# Side-chain swaps in a minibinder for a Halomonas DUF3168 protein

Target, a DUF3168 domain-containing protein from Halomonas (possibly one domain of it): MITDFYYICSQSSELQALLNDSNNDIKIFPILAPQGTGYPYIKYQTISVTTYSLLAHDDVADQVRVQVDIFAKKYSDTTSIAKEIRKTFKDLAKVEFRFEDFDNTALVYRYSLEIQFIQDVDFT

Starting design, a 65-residue minibinder: SNSSSLSSSELEALKRILRIILRDLQRAAQRAIARGDPALEEIISELMRVIQKMDVEIRKEEKAQ

Co-folded model of the target and the binder:
């Protein structure tokens, strides 16, 4: 499922400044990041989708919960990016802290958020 | 000279096609992770990135209309 998460982030010049690669492509990846991707970067994935309808048959929407993981070598980079995500989604979604940890193999911090928003139903 | 821009209905159809492709790539990514196939993971991640960028360009075109 395509969520609005990537599109919304891609419109933020502040997130671009924090996350762009050398080609000016924002380092936000669904599920998998390419091998050798430099820090910081984001991976995201859908946790759940709840489809609902109002009494009117044409008011069908999806409530989407997205896990957003920020990876960085410095803890302060994770919190700066998280703060900017909260600003970007302030009037668009509910943003909640999930957890944080440190990967001792890759020597990076992970800062995990959940974002909940409403979007149009994705038909197939 | 003349634009070759897509119509509103053509943009919507293209968005739907990209959503189907991305859903299928995401399922393939889960399978590649489960198998421990790093070469396939790399290919799938690159494809998903292309599809994301295409979705952004289509949404920009829609807003321009």

The site on the target spans a helix bearing Asp4, Tyr6, Tyr7, Ser10 and Gln11, strand residues including Phe29, Pro30 and Tyr44, and loop residues including Ile2, Asp25 and the stretch from Ile31 to Gln35. The binder's second helix lies across most of this surface, while its first helix meets the target's Ile2, Ile31 and Leu32.

All structures and binding outcomes here are computed predictions, not measurements. Each variant is built on and compared with the working design, the best so far. Swapped residues always belong to the binder.

## 1. Ser45 to Arg

Ser45 to Arg appears, in the prediction, to compromise binding severely. The small serine on the second helix sits against the target's Leu32 and Pro34, and with arginine there the complex cannot be modelled reliably. A long, charged side chain probably has no room against this nonpolar loop. Ser45 stays.

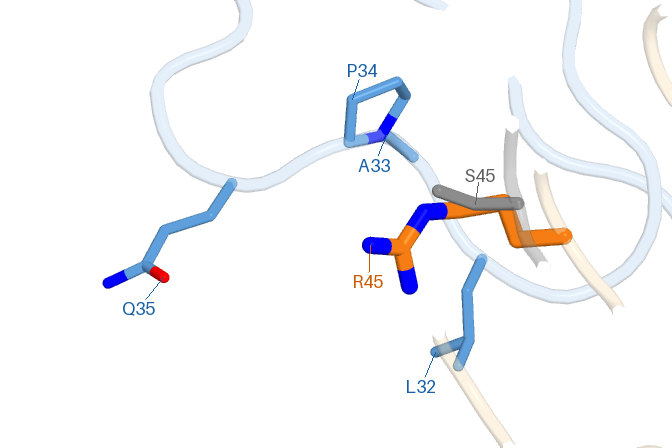
Ser45 to Arg beside the target's Leu32, Ala33, Pro34 and Gln35, with the old side chain gray, the new one orange and target residues blue. Only one of the repeated predictions is pictured each time, with dashes for its possible hydrogen bonds; the text counts only contacts that most of the models share.

## 2. Arg23 to Ser, Gln52 to Tyr, Val56 to Asp

These swaps, placed in the working design, shift predicted binding very unfavorably. Beforehand, Arg23 hydrogen-bonds to the target's Thr124, Gln52 lies against target Tyr6 and Pro30 and hydrogen-bonds to target Tyr44, and Val56 rests on target Tyr6 and Tyr7. Afterward, no dependable binding arrangement emerges. Crowding at 52 and a carboxylate against aromatic rings at 56 are plausible causes, but neither is isolated. None is kept.

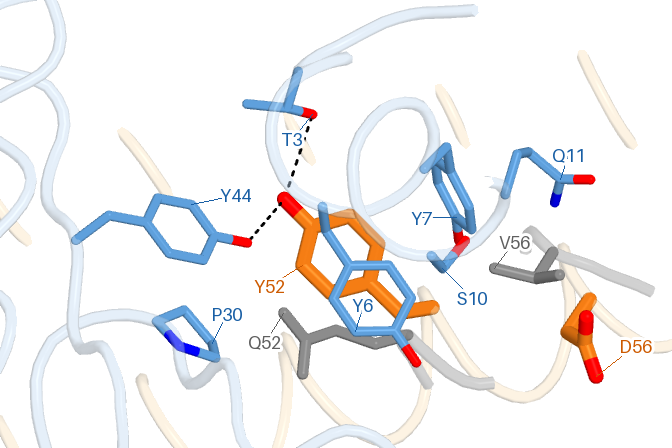
Gln52 to Tyr and Val56 to Asp near the target's Tyr6, Tyr7, Pro30 and Tyr44.

## 3. Glu42 to Asp, Arg49 to His

This mutant is predicted to bind more avidly than the working design. The shorter Asp42 preserves the hydrogen bond to the backbone of target Gln35. His49 gives up arginine's salt bridge with target Asp21, but keeps target Phe29 and adds target Tyr6. Nearby, the binder's Glu46 reaches target Pro34 and its Gln52 bonds to the backbone of target Ile28.

A compact ring may suit this aromatic patch, although either swap could be responsible. Both are carried forward.

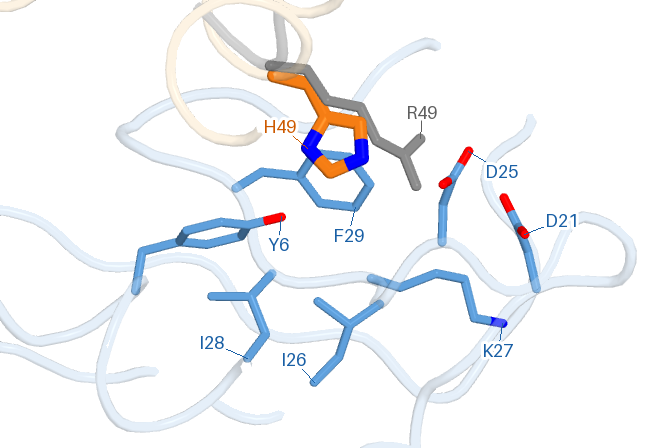
Arg49 to His among the target's Tyr6, Asp21, Asp25 and Phe29.

## 4. Arg59 to Asn, Lys60 to Glu

The calculation suggests that this pair badly compromises binding. Near the end of the second helix, Arg59 forms a salt bridge with target Asp4 and leans on target Tyr7, while Lys60 only grazes target Gln11. The variant yields no trustworthy complex. Removing both positive charges and adding a negative one may be unwelcome near the target's Asp4. The pair is dropped.

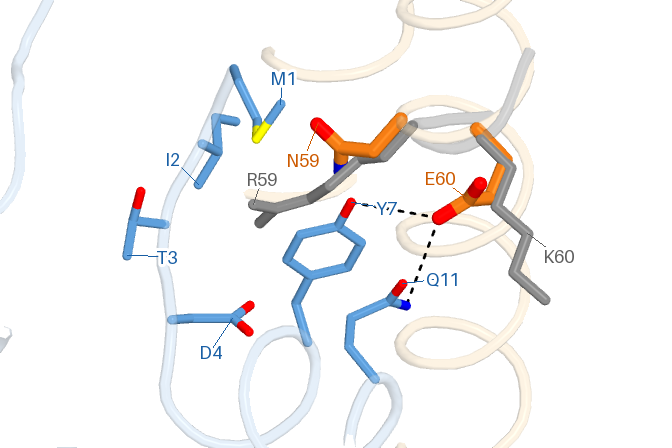
Arg59 to Asn and Lys60 to Glu near the target's Asp4, Tyr7 and Gln11.

## 5. Ser45 to Ala

Ser45 to Ala shifts predicted binding favorably. Alanine touches the same target residues that serine now does, Leu32, Ala33 and Pro34, and the backbone of binder Pro38 gains a hydrogen bond to target Gln35. Alanine favors helices and spares this snug, nonpolar spot a hydroxyl. Together with the arginine result, this suggests that the position needs something small. Ala45 joins the working design.

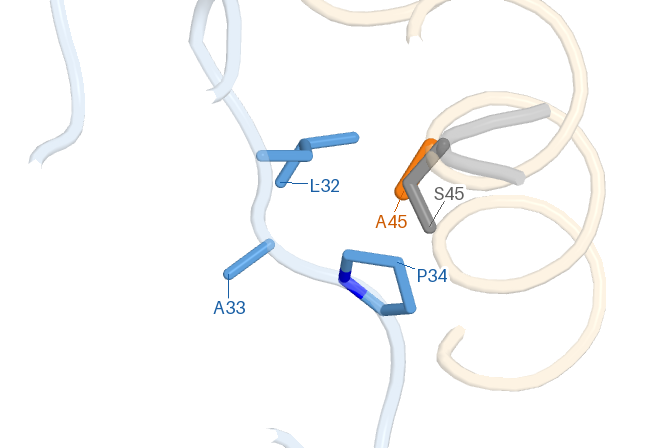
Ser45 to Ala against the target's Leu32, Ala33 and Pro34.

## 6. Lys15 to Leu, Glu46 to Lys, Lys60 to Asn

The triple mutant is expected to bind more avidly than the working design. Position 15, on the first helix, makes no lasting target contact with either side chain. Lys46 lies against target Pro34 as glutamate did. Asn60 replaces a glancing contact with target Gln11 by a hydrogen bond to target Tyr7, and binder Val56 now also reaches target Ser10.

The new bond is an appealing explanation, but the charge reversal at 46 could also help against this acidic target. All three are carried forward.

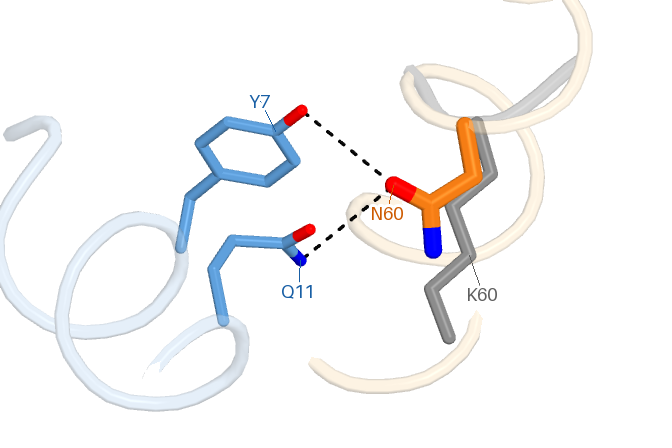
Lys60 to Asn beside the target's Tyr7 and Gln11.

## 7. His49 to Tyr, Asn60 to Asp

As modelled, these swaps appear to compromise binding. Tyr49 keeps target Phe29 but loses target Tyr6, instead touching target Asp25 and hydrogen-bonding to the backbone of target Ile26. Asp60 retains the bond to target Tyr7. The larger ring may fit less well, or the negative charge may be costly, which would agree with Glu60 in variant 4. Neither is kept.

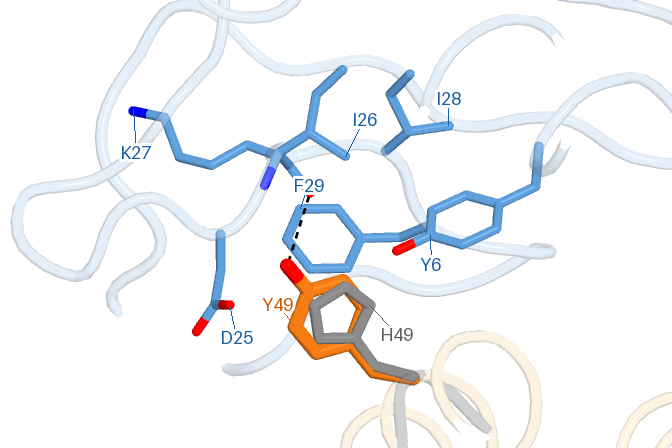
His49 to Tyr near the target's Tyr6, Asp25, Ile26 and Phe29.

## 8. Lys46 to Leu, Lys53 to His

In the working design, this pair shifts predicted binding sharply for the worse. Leu46 still meets target Pro34. His53 remains beside target Asp25, but lysine's salt bridge is gone. Binder Pro38, His49 and Val56 also lose their contacts with target Gln35, Tyr6 and Ser10, respectively.

Histidine is shorter and mostly uncharged, so the broken bridge is a likely cause, though the charge at 46 disappears too. Both lysines stay.

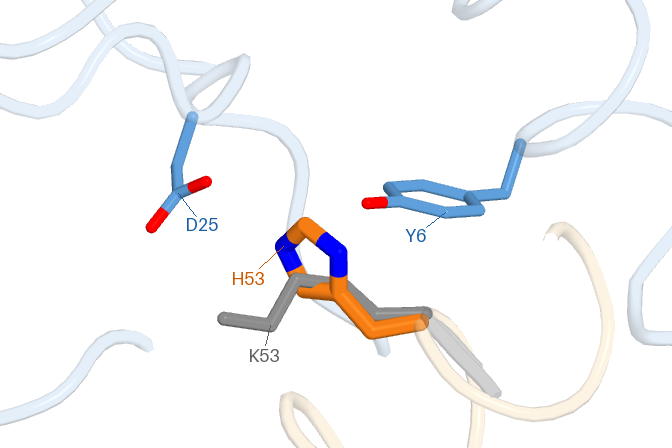
Lys53 to His beside the target's Asp25 and Tyr6.

## 9. Glu41 to Gln

The Glu41 to Gln mutant is predicted to bind much as the working design does. Both side chains rest on target Leu32. That contact presumably uses the carbon stem they share, leaving the charge at the tip unimportant. Glu41 stays.

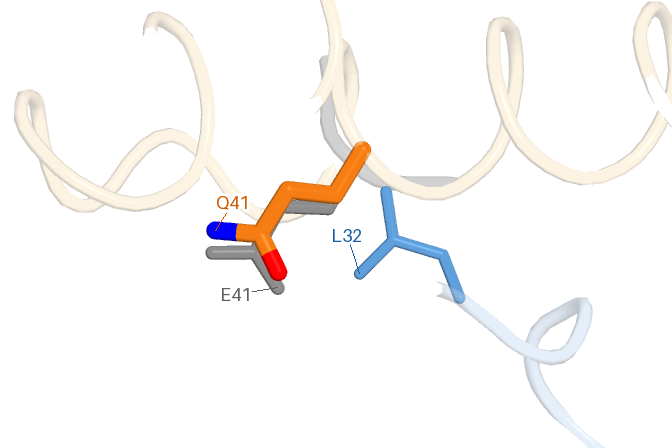
Glu41 to Gln beside the target's Leu32.

## 10. Leu22 to Gln, Glu41 to Gln, Arg59 to Tyr

The prediction has this combination as roughly neutral. Gln22 loses leucine's contact with target Ile2, and Gln41 stays on target Leu32. Tyr59 forfeits the salt bridge to target Asp4 but still lies against target Tyr7, as binder Asn60 now does too.

That bridge therefore seems dispensable here. The result in variant 4 may owe more to Glu60, or to asparagine being too short at 59 to cover the target's Tyr7. The working design is unchanged.

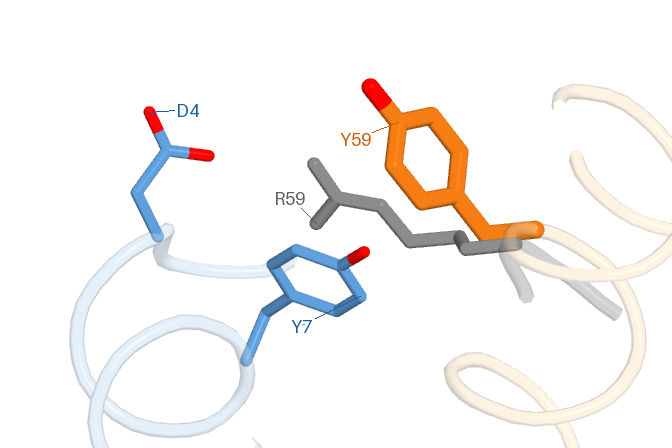
Arg59 to Tyr near the target's Asp4 and Tyr7.

## 11. Gln26 to Pro

Gln26 to Pro shifts modelled binding unfavorably. Both residues touch target Ile31, so the contacts do not explain the drop. Proline cannot donate a backbone hydrogen bond, and it probably strains the first helix where it meets the target. Gln26 stays.

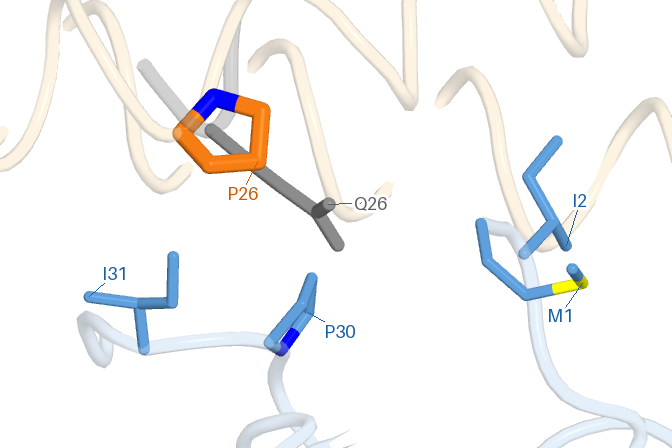
Gln26 to Pro near the target's Met1, Ile2, Pro30 and Ile31.

## 12. Ala39 to Leu, Glu41 to Gln, Asp42 to Gly

This mutant is expected to bind less avidly than the working design. Leu39 loses alanine's faint contact with target Gln35, while Gln41 keeps target Leu32. Gly42 only brushes target Gln35, without aspartate's hydrogen bond to its backbone.

Since Gln41 is neutral alone, suspicion falls on the other swaps, especially the glycine, which removes a bond and tends to loosen helices. None is kept.

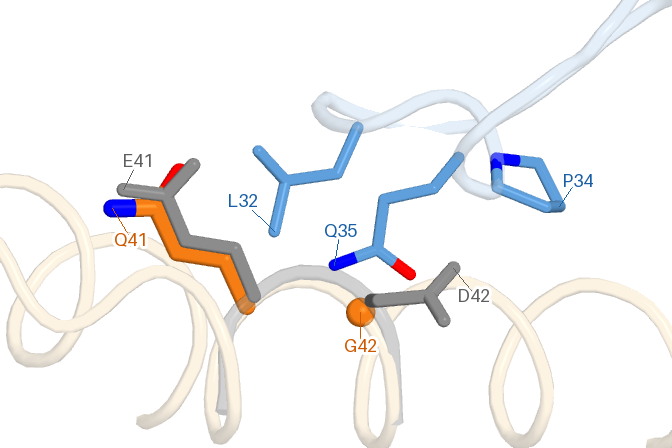
Asp42 to Gly and Glu41 to Gln beside the target's Leu32, Pro34 and Gln35.

## 13. Ala13 to Arg, Gln52 to Asn

By the calculation, this pair appears to be neutral for binding. Position 13 stays clear of the target. Asn52 keeps the contact with target Tyr6 and the hydrogen bond to target Tyr44, but no longer reaches target Pro30 or the backbone of target Ile28. Binder Asn60 also loses its bond to target Tyr7, so that bond may not be essential. A shorter amide seems adequate at 52, but neither swap is adopted.

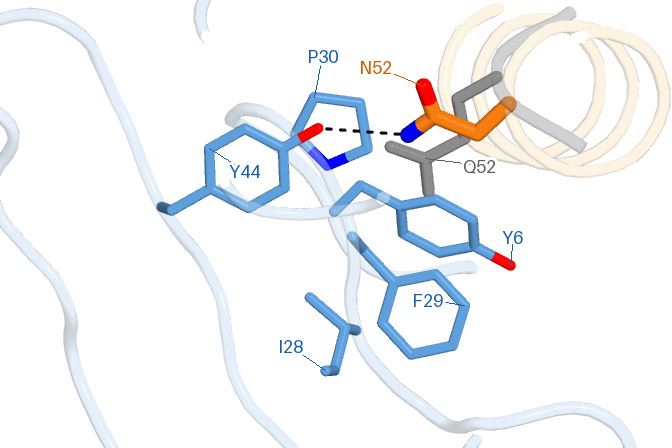
Gln52 to Asn among the target's Tyr6, Ile28, Pro30 and Tyr44.

## 14. Val56 to Ala

Val56 to Ala leaves predicted binding about where it was. Alanine still touches target Tyr6 and Tyr7, though it loses target Ser10, and binder His49 slips off target Tyr6. A methyl group seems enough here, and the aspartate in variant 2 hints that staying nonpolar matters more than size. Val56 stays.

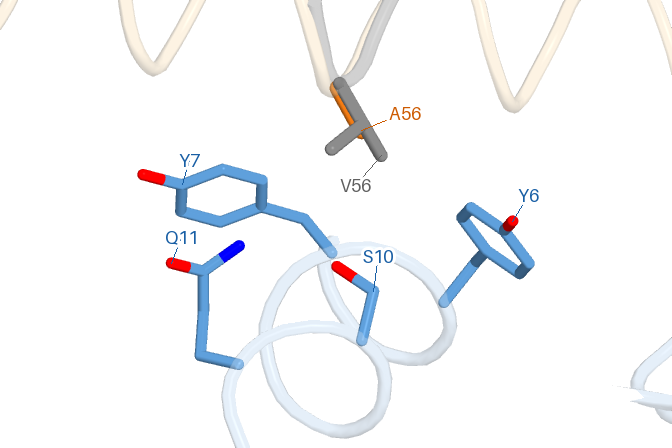
Val56 to Ala near the target's Tyr6, Tyr7 and Ser10.

## 15. Ala28 to Met

The Ala28 to Met mutant should, by prediction, bind about as well as the working design. Neither side chain makes sustained contact with the target from this first-helix position, so the extra nonpolar bulk presumably has nothing to engage. Ala28 stays.

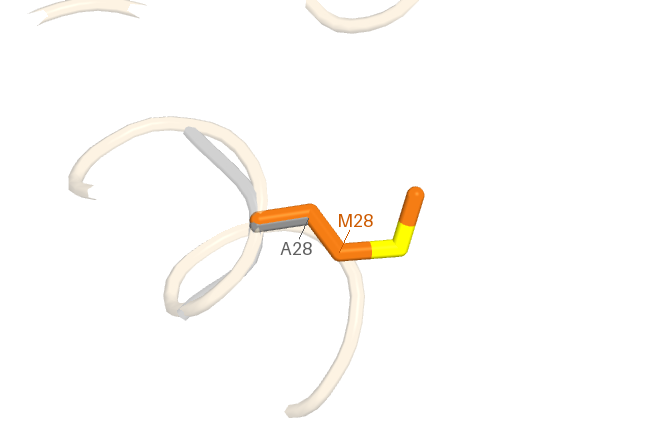
Ala28 to Met, with no target residue close enough to be drawn.

## 16. Arg23 to Lys, Asp42 to Met

In the model, these swaps appear to compromise binding. Arg23 by now only skims target Ile2, and Lys23 has no persistent contact. Met42 lies against target Gln35, but its side chain cannot replace aspartate's hydrogen bond, and binder Pro38 loses its own bond to that residue. As with glycine, losing the acceptor at 42 is the likelier cause, though it is not tested alone. Both are dropped.

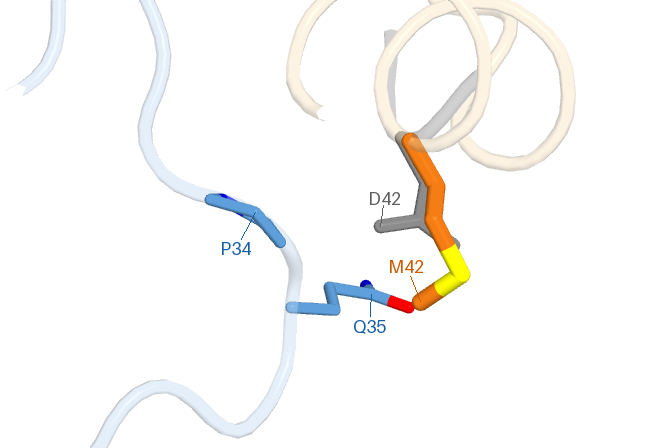
Asp42 to Met beside the target's Pro34 and Gln35.

## 17. Leu15 to Tyr, Gln52 to Gly

This pair shifts computed binding unfavorably. Position 15 remains away from the target. Gly52 keeps only a slight touch on target Tyr6, losing target Pro30 and the hydrogen bonds to target Ile28 and Tyr44. Binder His49 also leaves target Tyr6. Since asparagine is tolerated, removing the amide altogether probably does the damage, perhaps along with a more flexible helix. Neither is kept.

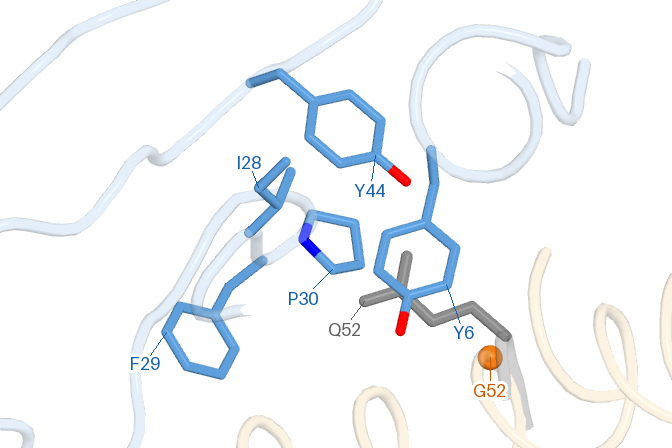
Gln52 to Gly among the target's Tyr6, Ile28, Pro30 and Tyr44.

## 18. Glu41 to Gln, Glu57 to Arg

The double mutant is predicted to bind about as the working design does. Gln41 again rests on target Leu32, and position 57 engages the target with neither side chain. Simply making the binder more positive does not seem to help at these positions. Neither swap is adopted.

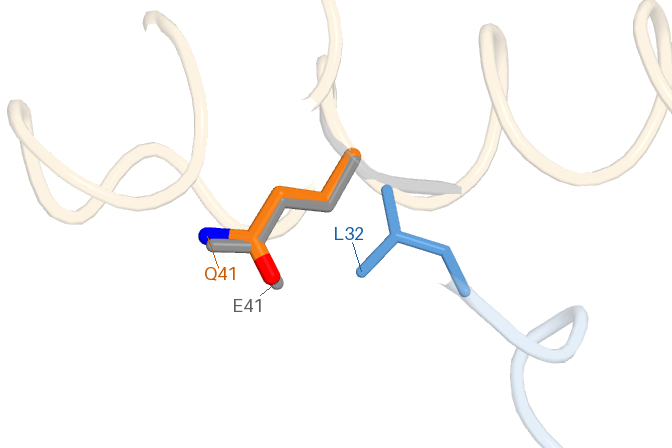
Glu41 to Gln against the target's Leu32.

## The final design

The best design is variant 6, which carries Lys15 to Leu, Glu42 to Asp, Ser45 to Ala, Glu46 to Lys, Arg49 to His and Lys60 to Asn. It is predicted to bind far better than the starting design, with a confidently modelled interface.

Final sequence: SNSSSLSSSELEALLRILRIILRDLQRAAQRAIARGDPALEDIIAKLMHVIQKMDVEIRNEEKAQ

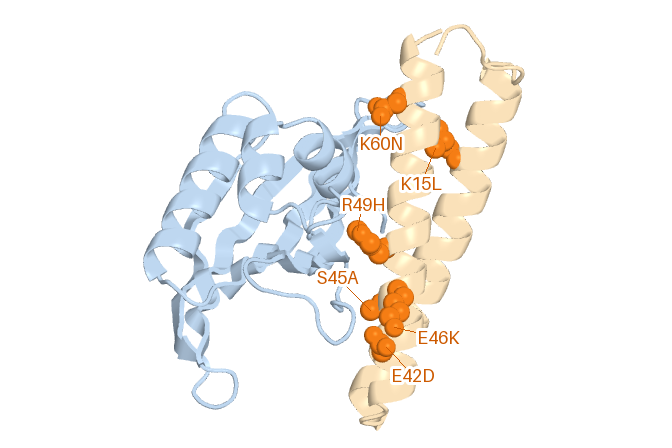
The whole final complex, with the target pale blue, the binder pale orange and the side chains that differ from the start as orange spheres.

## What this target wants

The predictions favor an interface carried by the binder's second helix. Against the target's loop from Leu32 to Gln35, they favor a small nonpolar residue at 45, with alanine the best tried, and a hydrogen-bond acceptor such as aspartate at 42. On the aromatic patch around target Tyr6, Tyr7, Phe29 and Tyr44, they favor histidine at 49, glutamine or asparagine at 52, and valine or alanine at 56.

Lysine is favored at 53, opposite target Asp25, and at 46, beside target Pro34. Near target Tyr7, the preference is for arginine or tyrosine at 59 and a neutral amide at 60. Apart from those at 45 and the tolerance of alanine at 56, these preferences rest on combined swaps and are less certain.

The predictions argue most directly against arginine at 45 and proline at 26. They also caution against glycine or methionine at 42, glycine or tyrosine at 52, acidic residues at 56 or 60, and losing the salt bridge from 53.